The target is an EfeO-type cupredoxin-like domain-containing protein from Nitrospirota.

Target sequence: MEAVTVEIRSRMFIPQHIQLHRNRKTVLRFRNYDTELHTVAAKELFLSPDLNVGGNGAPEFGPDGLKRVIIPPDGLIEFQFTPTRTGTFPYLCDMPGHDMKAVMTVE

Starting nanobody binder, numbered sequentially along the chain: QVQLVESGGGLVRTGGSLRLSCAASGSISSLDTVKWYRQAPGLQREWIATIFGRGKAVYASSVEGRFTGSRENEETVYLYLNNLEPEDTAVYYCEVSKYLSVESYWGQGTQVTVSS

All structures and binding outcomes here are computed predictions rather than measurements.

For the first candidate, Thr50Ile+Ser97Phe+Leu100Phe, the takeaway is that predicted binding deteriorates sharply. In the template, the best design so far, CDR2 Thr50 rests against target Ala58, while CDR3 Ser97 hydrogen-bonds to the target's Gly55 backbone and Leu100 meets target Arg31 and Asn56. The candidate cannot be placed reliably; added bulk and lost hydroxyls may both contribute.

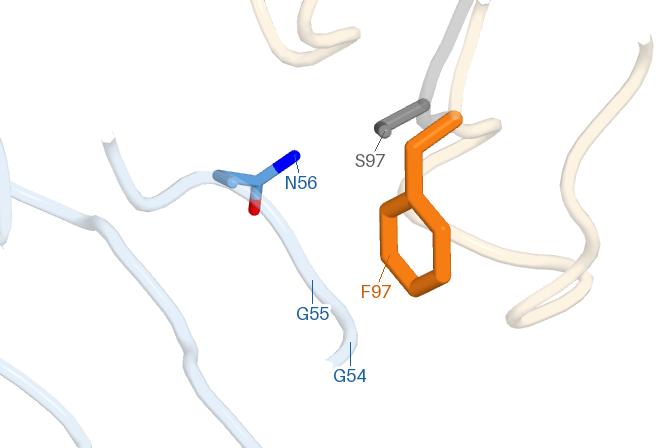
Ser97Phe overlaid on the template's pose near target Gly54, Gly55 and Asn56, with the old side chain gray, the new orange and the target blue. The close-ups each come from a single predicted structure, whose polar contacts are dashed; the discussion ignores those that don't recur across predictions.

The Arg54Lys+Lys98Leu candidate's modelled grip is looser than the template's. CDR2 Arg54 forms a salt bridge with target Asp74, and CDR3 Lys98 bonds to target Asn56 through its backbone. Lysine keeps arginine's charge but may not reproduce its geometry, although the uncertain pose leaves the cause open.

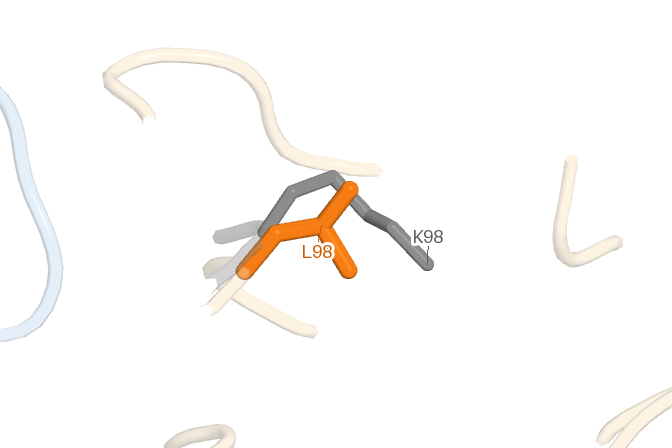
Lys98Leu, with no target residue near enough to draw.

With Thr33Ile+Arg54Thr+Leu100Pro, the binder is expected to bind far less avidly, and no dependable pose emerges. CDR1 Thr33, which lies against target Asn56, loses its hydroxyl. Threonine cannot maintain the salt bridge to target Asp74, and proline may distort the backbone through which Leu100 bonds to target Asn56.

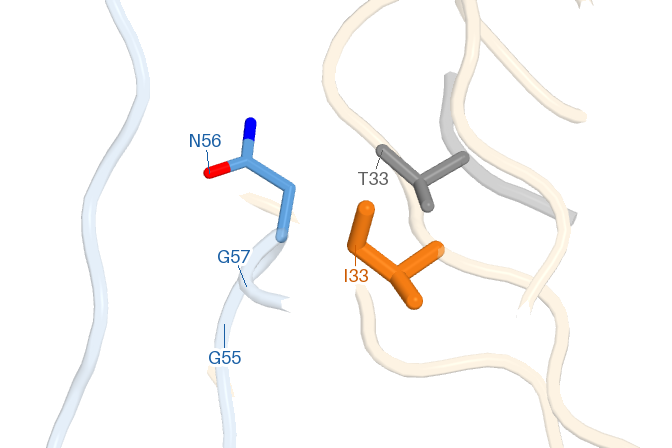
Thr33Ile beside target Gly55, Asn56 and Gly57.

For Lys56Leu+Val102Phe, computed binding deteriorates. The template's CDR2 Lys56 touches target Leu37, and its CDR3 Val102 touches target Glu78. Leucine seems a reasonable partner for the former, whereas a ring may crowd the latter, but the new contacts are unresolved.

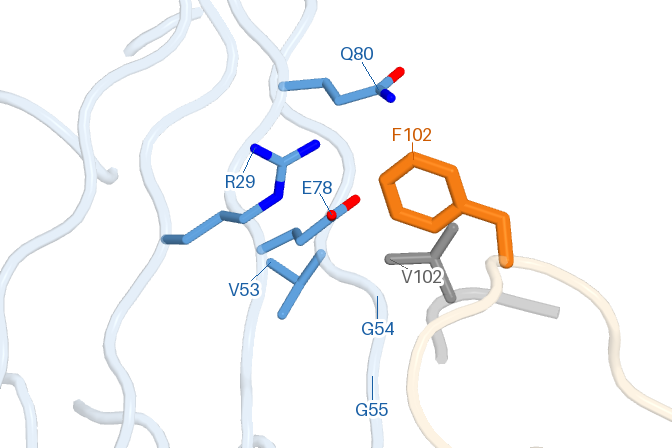
Val102Phe among target Arg29, Val53, Gly54, Gly55, Glu78 and Gln80.

The Thr33Asn+Ser97Gly candidate's predicted grip is much looser, and its placement is uncertain. Glycine removes the hydroxyl available to the target's Gly55 backbone, while asparagine changes the shape presented to target Asn56. Trimming a side chain may therefore be no safer here than enlarging it.

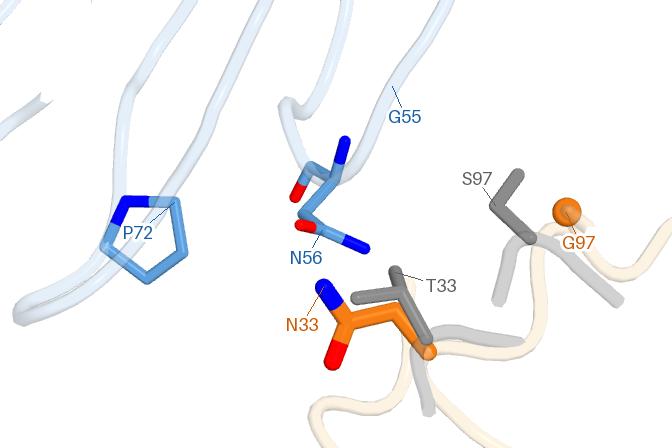
Thr33Asn and Ser97Gly overlaid on the template's pose near target Gly55, Asn56 and Pro72.

With Ser30Arg+Val34Phe+Lys56Leu, the binder is predicted to bind far more avidly, and this candidate becomes the template. Leu56 keeps the contact with target Leu37, now pairing hydrophobic side chains. CDR1 positions 30 and 34 make no persistent target contact before or after. Nearby, however, Thr33 gains a hydrogen bond to target Asn56 and Lys35 settles against target Pro59, suggesting a repositioned CDR1. No single mutation can be credited, particularly as Lys56Leu also appeared in a weaker candidate.

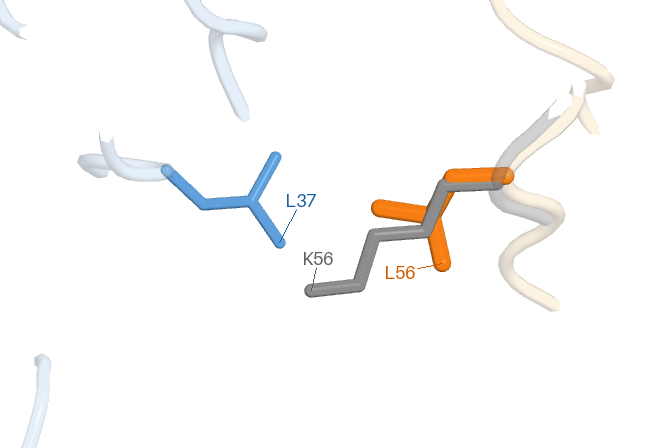
Lys56Leu beside target Leu37.

For Gly53Ser+Lys98Leu, predicted binding improves, and both mutations join the template. CDR2 position 53 still lacks a persistent contact, and Leu98 retains the backbone bond to target Asn56. Thr33 shifts its hydrogen bond to that asparagine's backbone, while Ser97 gains one to the same residue, so the benefit is probably indirect. Lys98Leu's earlier setback may reflect its partner, Arg54Lys, or the different template.

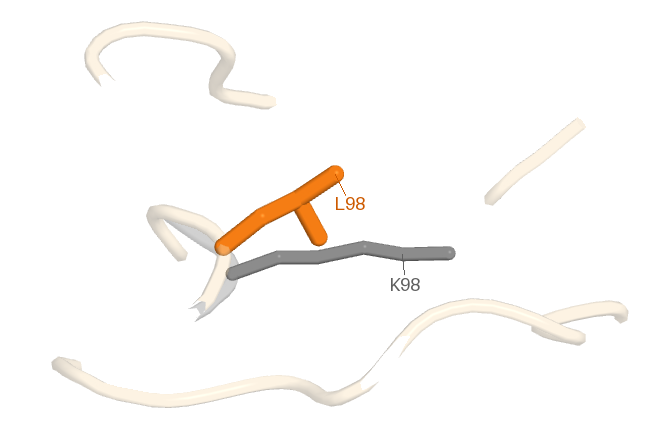
Lys98Leu, shown without target residues because none lies close enough.

The Phe52Gly+Ser97Ile candidate's computed grip is far looser, with no trustworthy pose. CDR2 Phe52 covers target Gly57, Ala58, Ile70 and Pro72, a largely nonpolar patch that glycine would leave bare. Isoleucine also lacks the hydroxyl suited to Ser97's bonds with target Gly55 and Asn56.

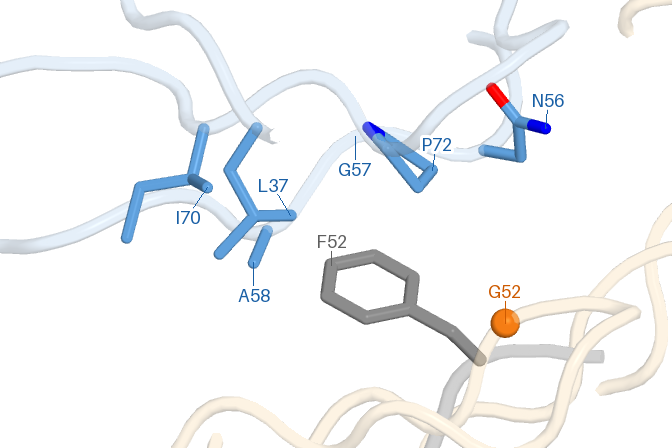
Phe52Gly among target Leu37, Asn56, Gly57, Ala58, Ile70 and Pro72.

With Thr33Trp+Leu100His+Val102Tyr, the binder is expected to bind much less avidly. The template fits Thr33 against target Asn56, Leu100 against target Arg31 and Gly75, and Val102 against target Gly54 and Glu78. Rings may not fit these close approaches, though the candidate's own geometry is uncertain.

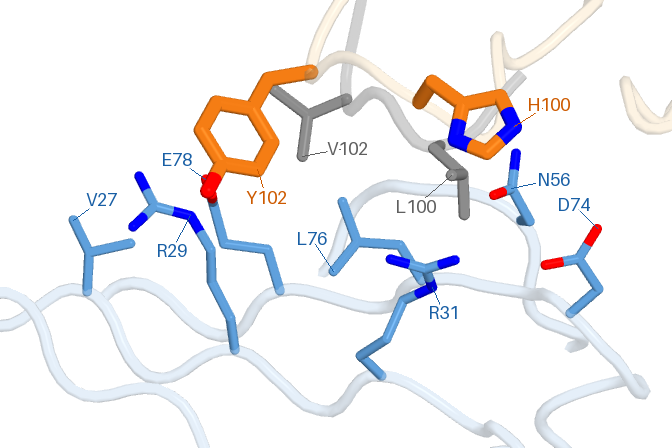
Val102Tyr and Leu100His overlaid on the template's pose near target Val27, Arg29, Arg31, Asn56, Asp74, Leu76 and Glu78.

For Thr33Tyr+Phe52His+Leu100Phe, modelled binding falls steeply and the pose is unresolved. Tyrosine's hydroxyl probably reaches too far to replace Thr33's bond to the target's Asn56 backbone. Histidine brings polarity to the patch beneath Phe52, and phenylalanine changes the shape facing target Arg31.

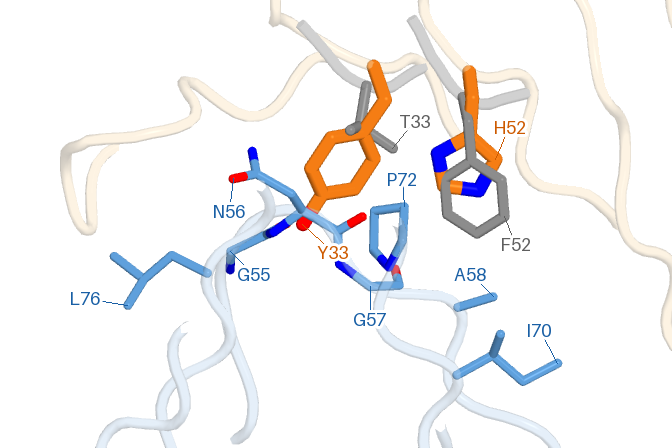
Phe52His and Thr33Tyr overlaid on the template's pose near target Gly55, Asn56, Gly57, Ala58, Ile70, Pro72 and Leu76.

The Thr50Pro+Leu100Phe+Ser101Ile candidate's predicted grip is much looser, without a reliable placement. Proline may disturb the backbone where Thr50 meets target Ala58, and Leu100 again gives way to a ring. CDR3 Ser101 only grazes target Gly55, Asn56 and Leu76, so its contacts explain little.

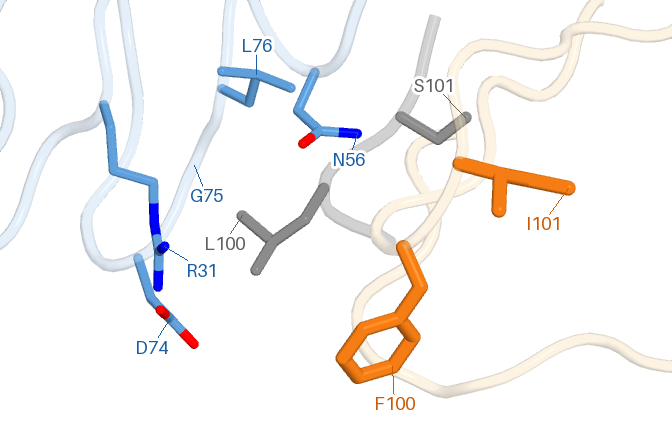
Leu100Phe and Ser101Ile overlaid on the template's pose near target Arg31, Asn56, Asp74, Gly75 and Leu76.

With Thr33Ile+Leu98Pro, the binder is predicted to bind far less avidly. Both original residues hydrogen-bond to target Asn56. Isoleucine has no hydroxyl, and proline restricts the backbone and removes its amide hydrogen. Both bonds could suffer, but no dependable pose confirms this.

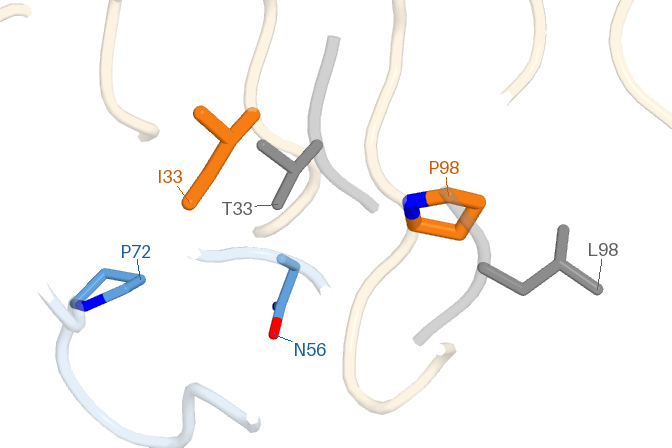
Thr33Ile and Leu98Pro near target Asn56 and Pro72.

For Leu56Ala+Ser97Phe, computed binding deteriorates greatly, leaving the placement uncertain. Alanine may be too short to reach target Leu37 as leucine does. Phenylalanine cannot supply serine's side-chain hydrogen bonding at target Gly55 and Asn56.

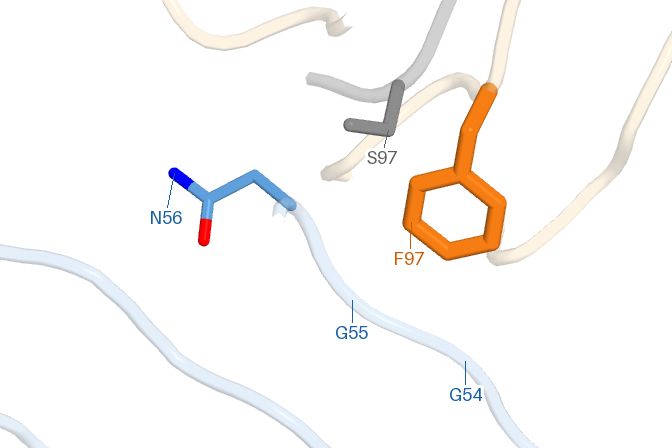
Ser97Phe beside target Gly54, Gly55 and Asn56.

The Thr50Val+Phe52Met+Tyr99Thr candidate's modelled grip is far looser, and its contacts are unresolved. Valine keeps threonine's shape beside target Ala58 but drops its hydroxyl, while methionine lacks Phe52's flat face. CDR3 Tyr99 leans on and hydrogen-bonds to target Asp74, which threonine probably cannot reach.

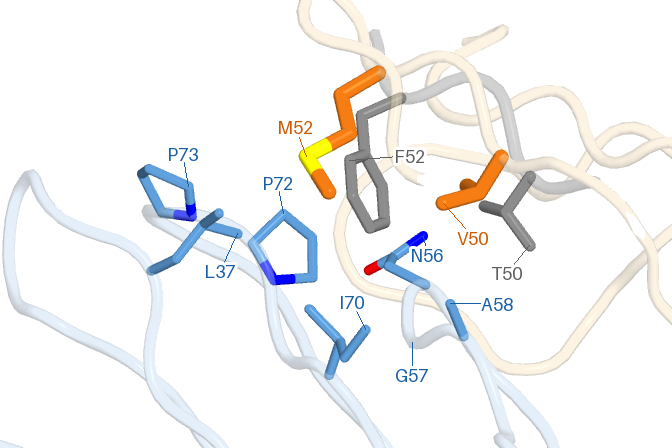
Phe52Met and Thr50Val near target Leu37, Asn56, Gly57, Ala58, Ile70, Pro72 and Pro73.

With Thr50Val+Phe52Val, the binder is expected to bind much less avidly, even with Tyr99 intact. No credible pose emerges. Valine would cover less of target Gly57, Ala58, Ile70 and Pro72 than phenylalanine does, suggesting that hydrophobicity alone is insufficient, though Thr50Val may share the responsibility.

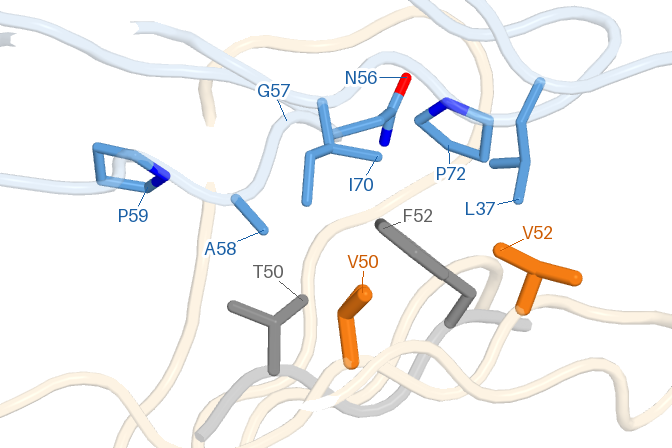
Phe52Val and Thr50Val near target Leu37, Asn56, Gly57, Ala58, Pro59, Ile70 and Pro72.

For Asp32Tyr+Lys35Asp+Ser97Trp, predicted binding drops sharply. In the template, CDR1 Asp32 hydrogen-bonds to target Asn56, Lys35 to the target's Gly55 backbone, and Ser97 to both. Large rings and a shortened, oppositely charged side chain plausibly dismantle this network, although the candidate cannot be positioned with confidence.

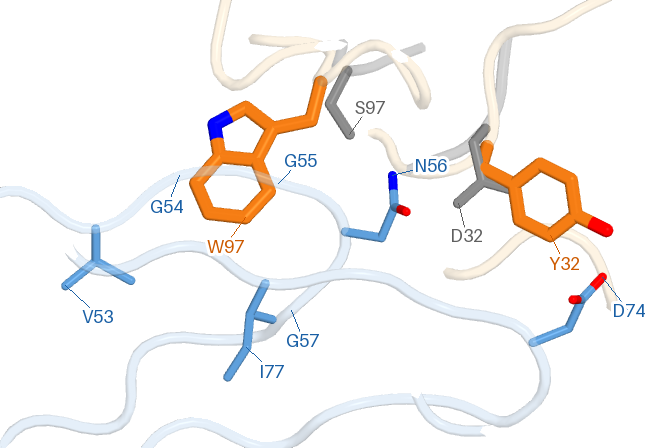
Ser97Trp and Asp32Tyr overlaid on the template's pose near target Val53, Gly54, Gly55, Asn56, Gly57, Asp74 and Ile77.

The Asp32Asn+Ser97Val+Tyr99His candidate's computed grip is much looser, and its pose is uncertain. Asparagine alters the hydrogen-bonding pattern offered to target Asn56, valine removes Ser97's hydroxyl, and histidine may fall short of target Asp74. Their separate effects cannot be distinguished.

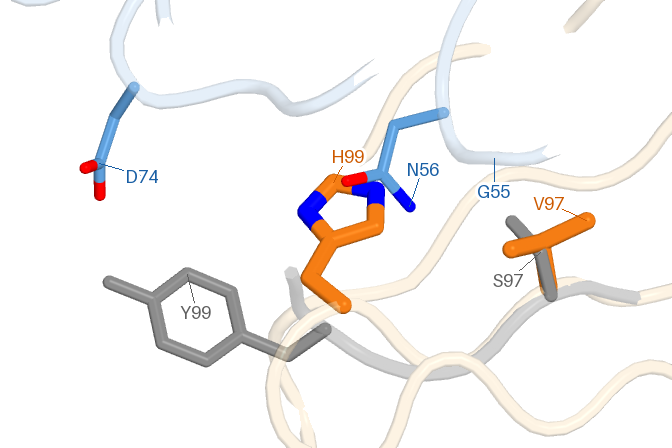
Tyr99His and Ser97Val overlaid on the template's pose near target Gly55, Asn56 and Asp74.

The best design overall carries Ser30Arg+Val34Phe+Gly53Ser+Lys56Leu+Lys98Leu. It is predicted to bind far better than the starting nanobody, with a confidently modelled interface.

Final sequence: QVQLVESGGGLVRTGGSLRLSCAASGSISRLDTFKWYRQAPGLQREWIATIFSRGLAVYASSVEGRFTGSRENEETVYLYLNNLEPEDTAVYYCEVSLYLSVESYWGQGTQVTVSS

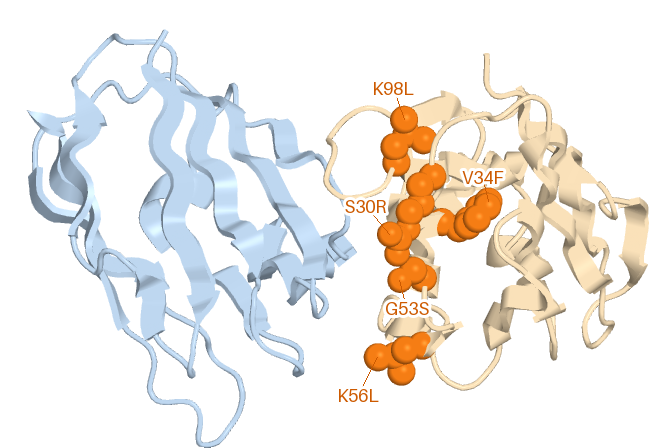
The final complex, with the target pale blue, the binder pale orange and side chains that differ from the start as orange spheres.

The predictions favor a binder that surrounds the target's Gly55–Asn56 loop with hydrogen bonds. Compact polar residues supply these at Asp32, Thr33 and Ser97, joined by the long Lys35 and the backbones of Leu98 and Leu100. Alongside, they favor nonpolar coverage: Phe52's ring over target Gly57, Ala58, Ile70 and Pro72, framework Trp47 over target Pro59 to Phe61, Leu56 against target Leu37, and Val58 against target Ile70. Thr50 fits beside target Ala58, Tyr99 reaches target Asp74, and aliphatic Leu100 and Val102 meet target Arg31 and Glu78, respectively.

The predictions disfavor replacing Thr33, Thr50, Phe52 or Ser97, placing rings at binder positions 100 or 102, and introducing proline at contact sites. Because mutations always came in groups, these cautions are inferences. The predicted gains come from candidates that preserve the central contacts while changing their neighbors, including residues with no steady target contact.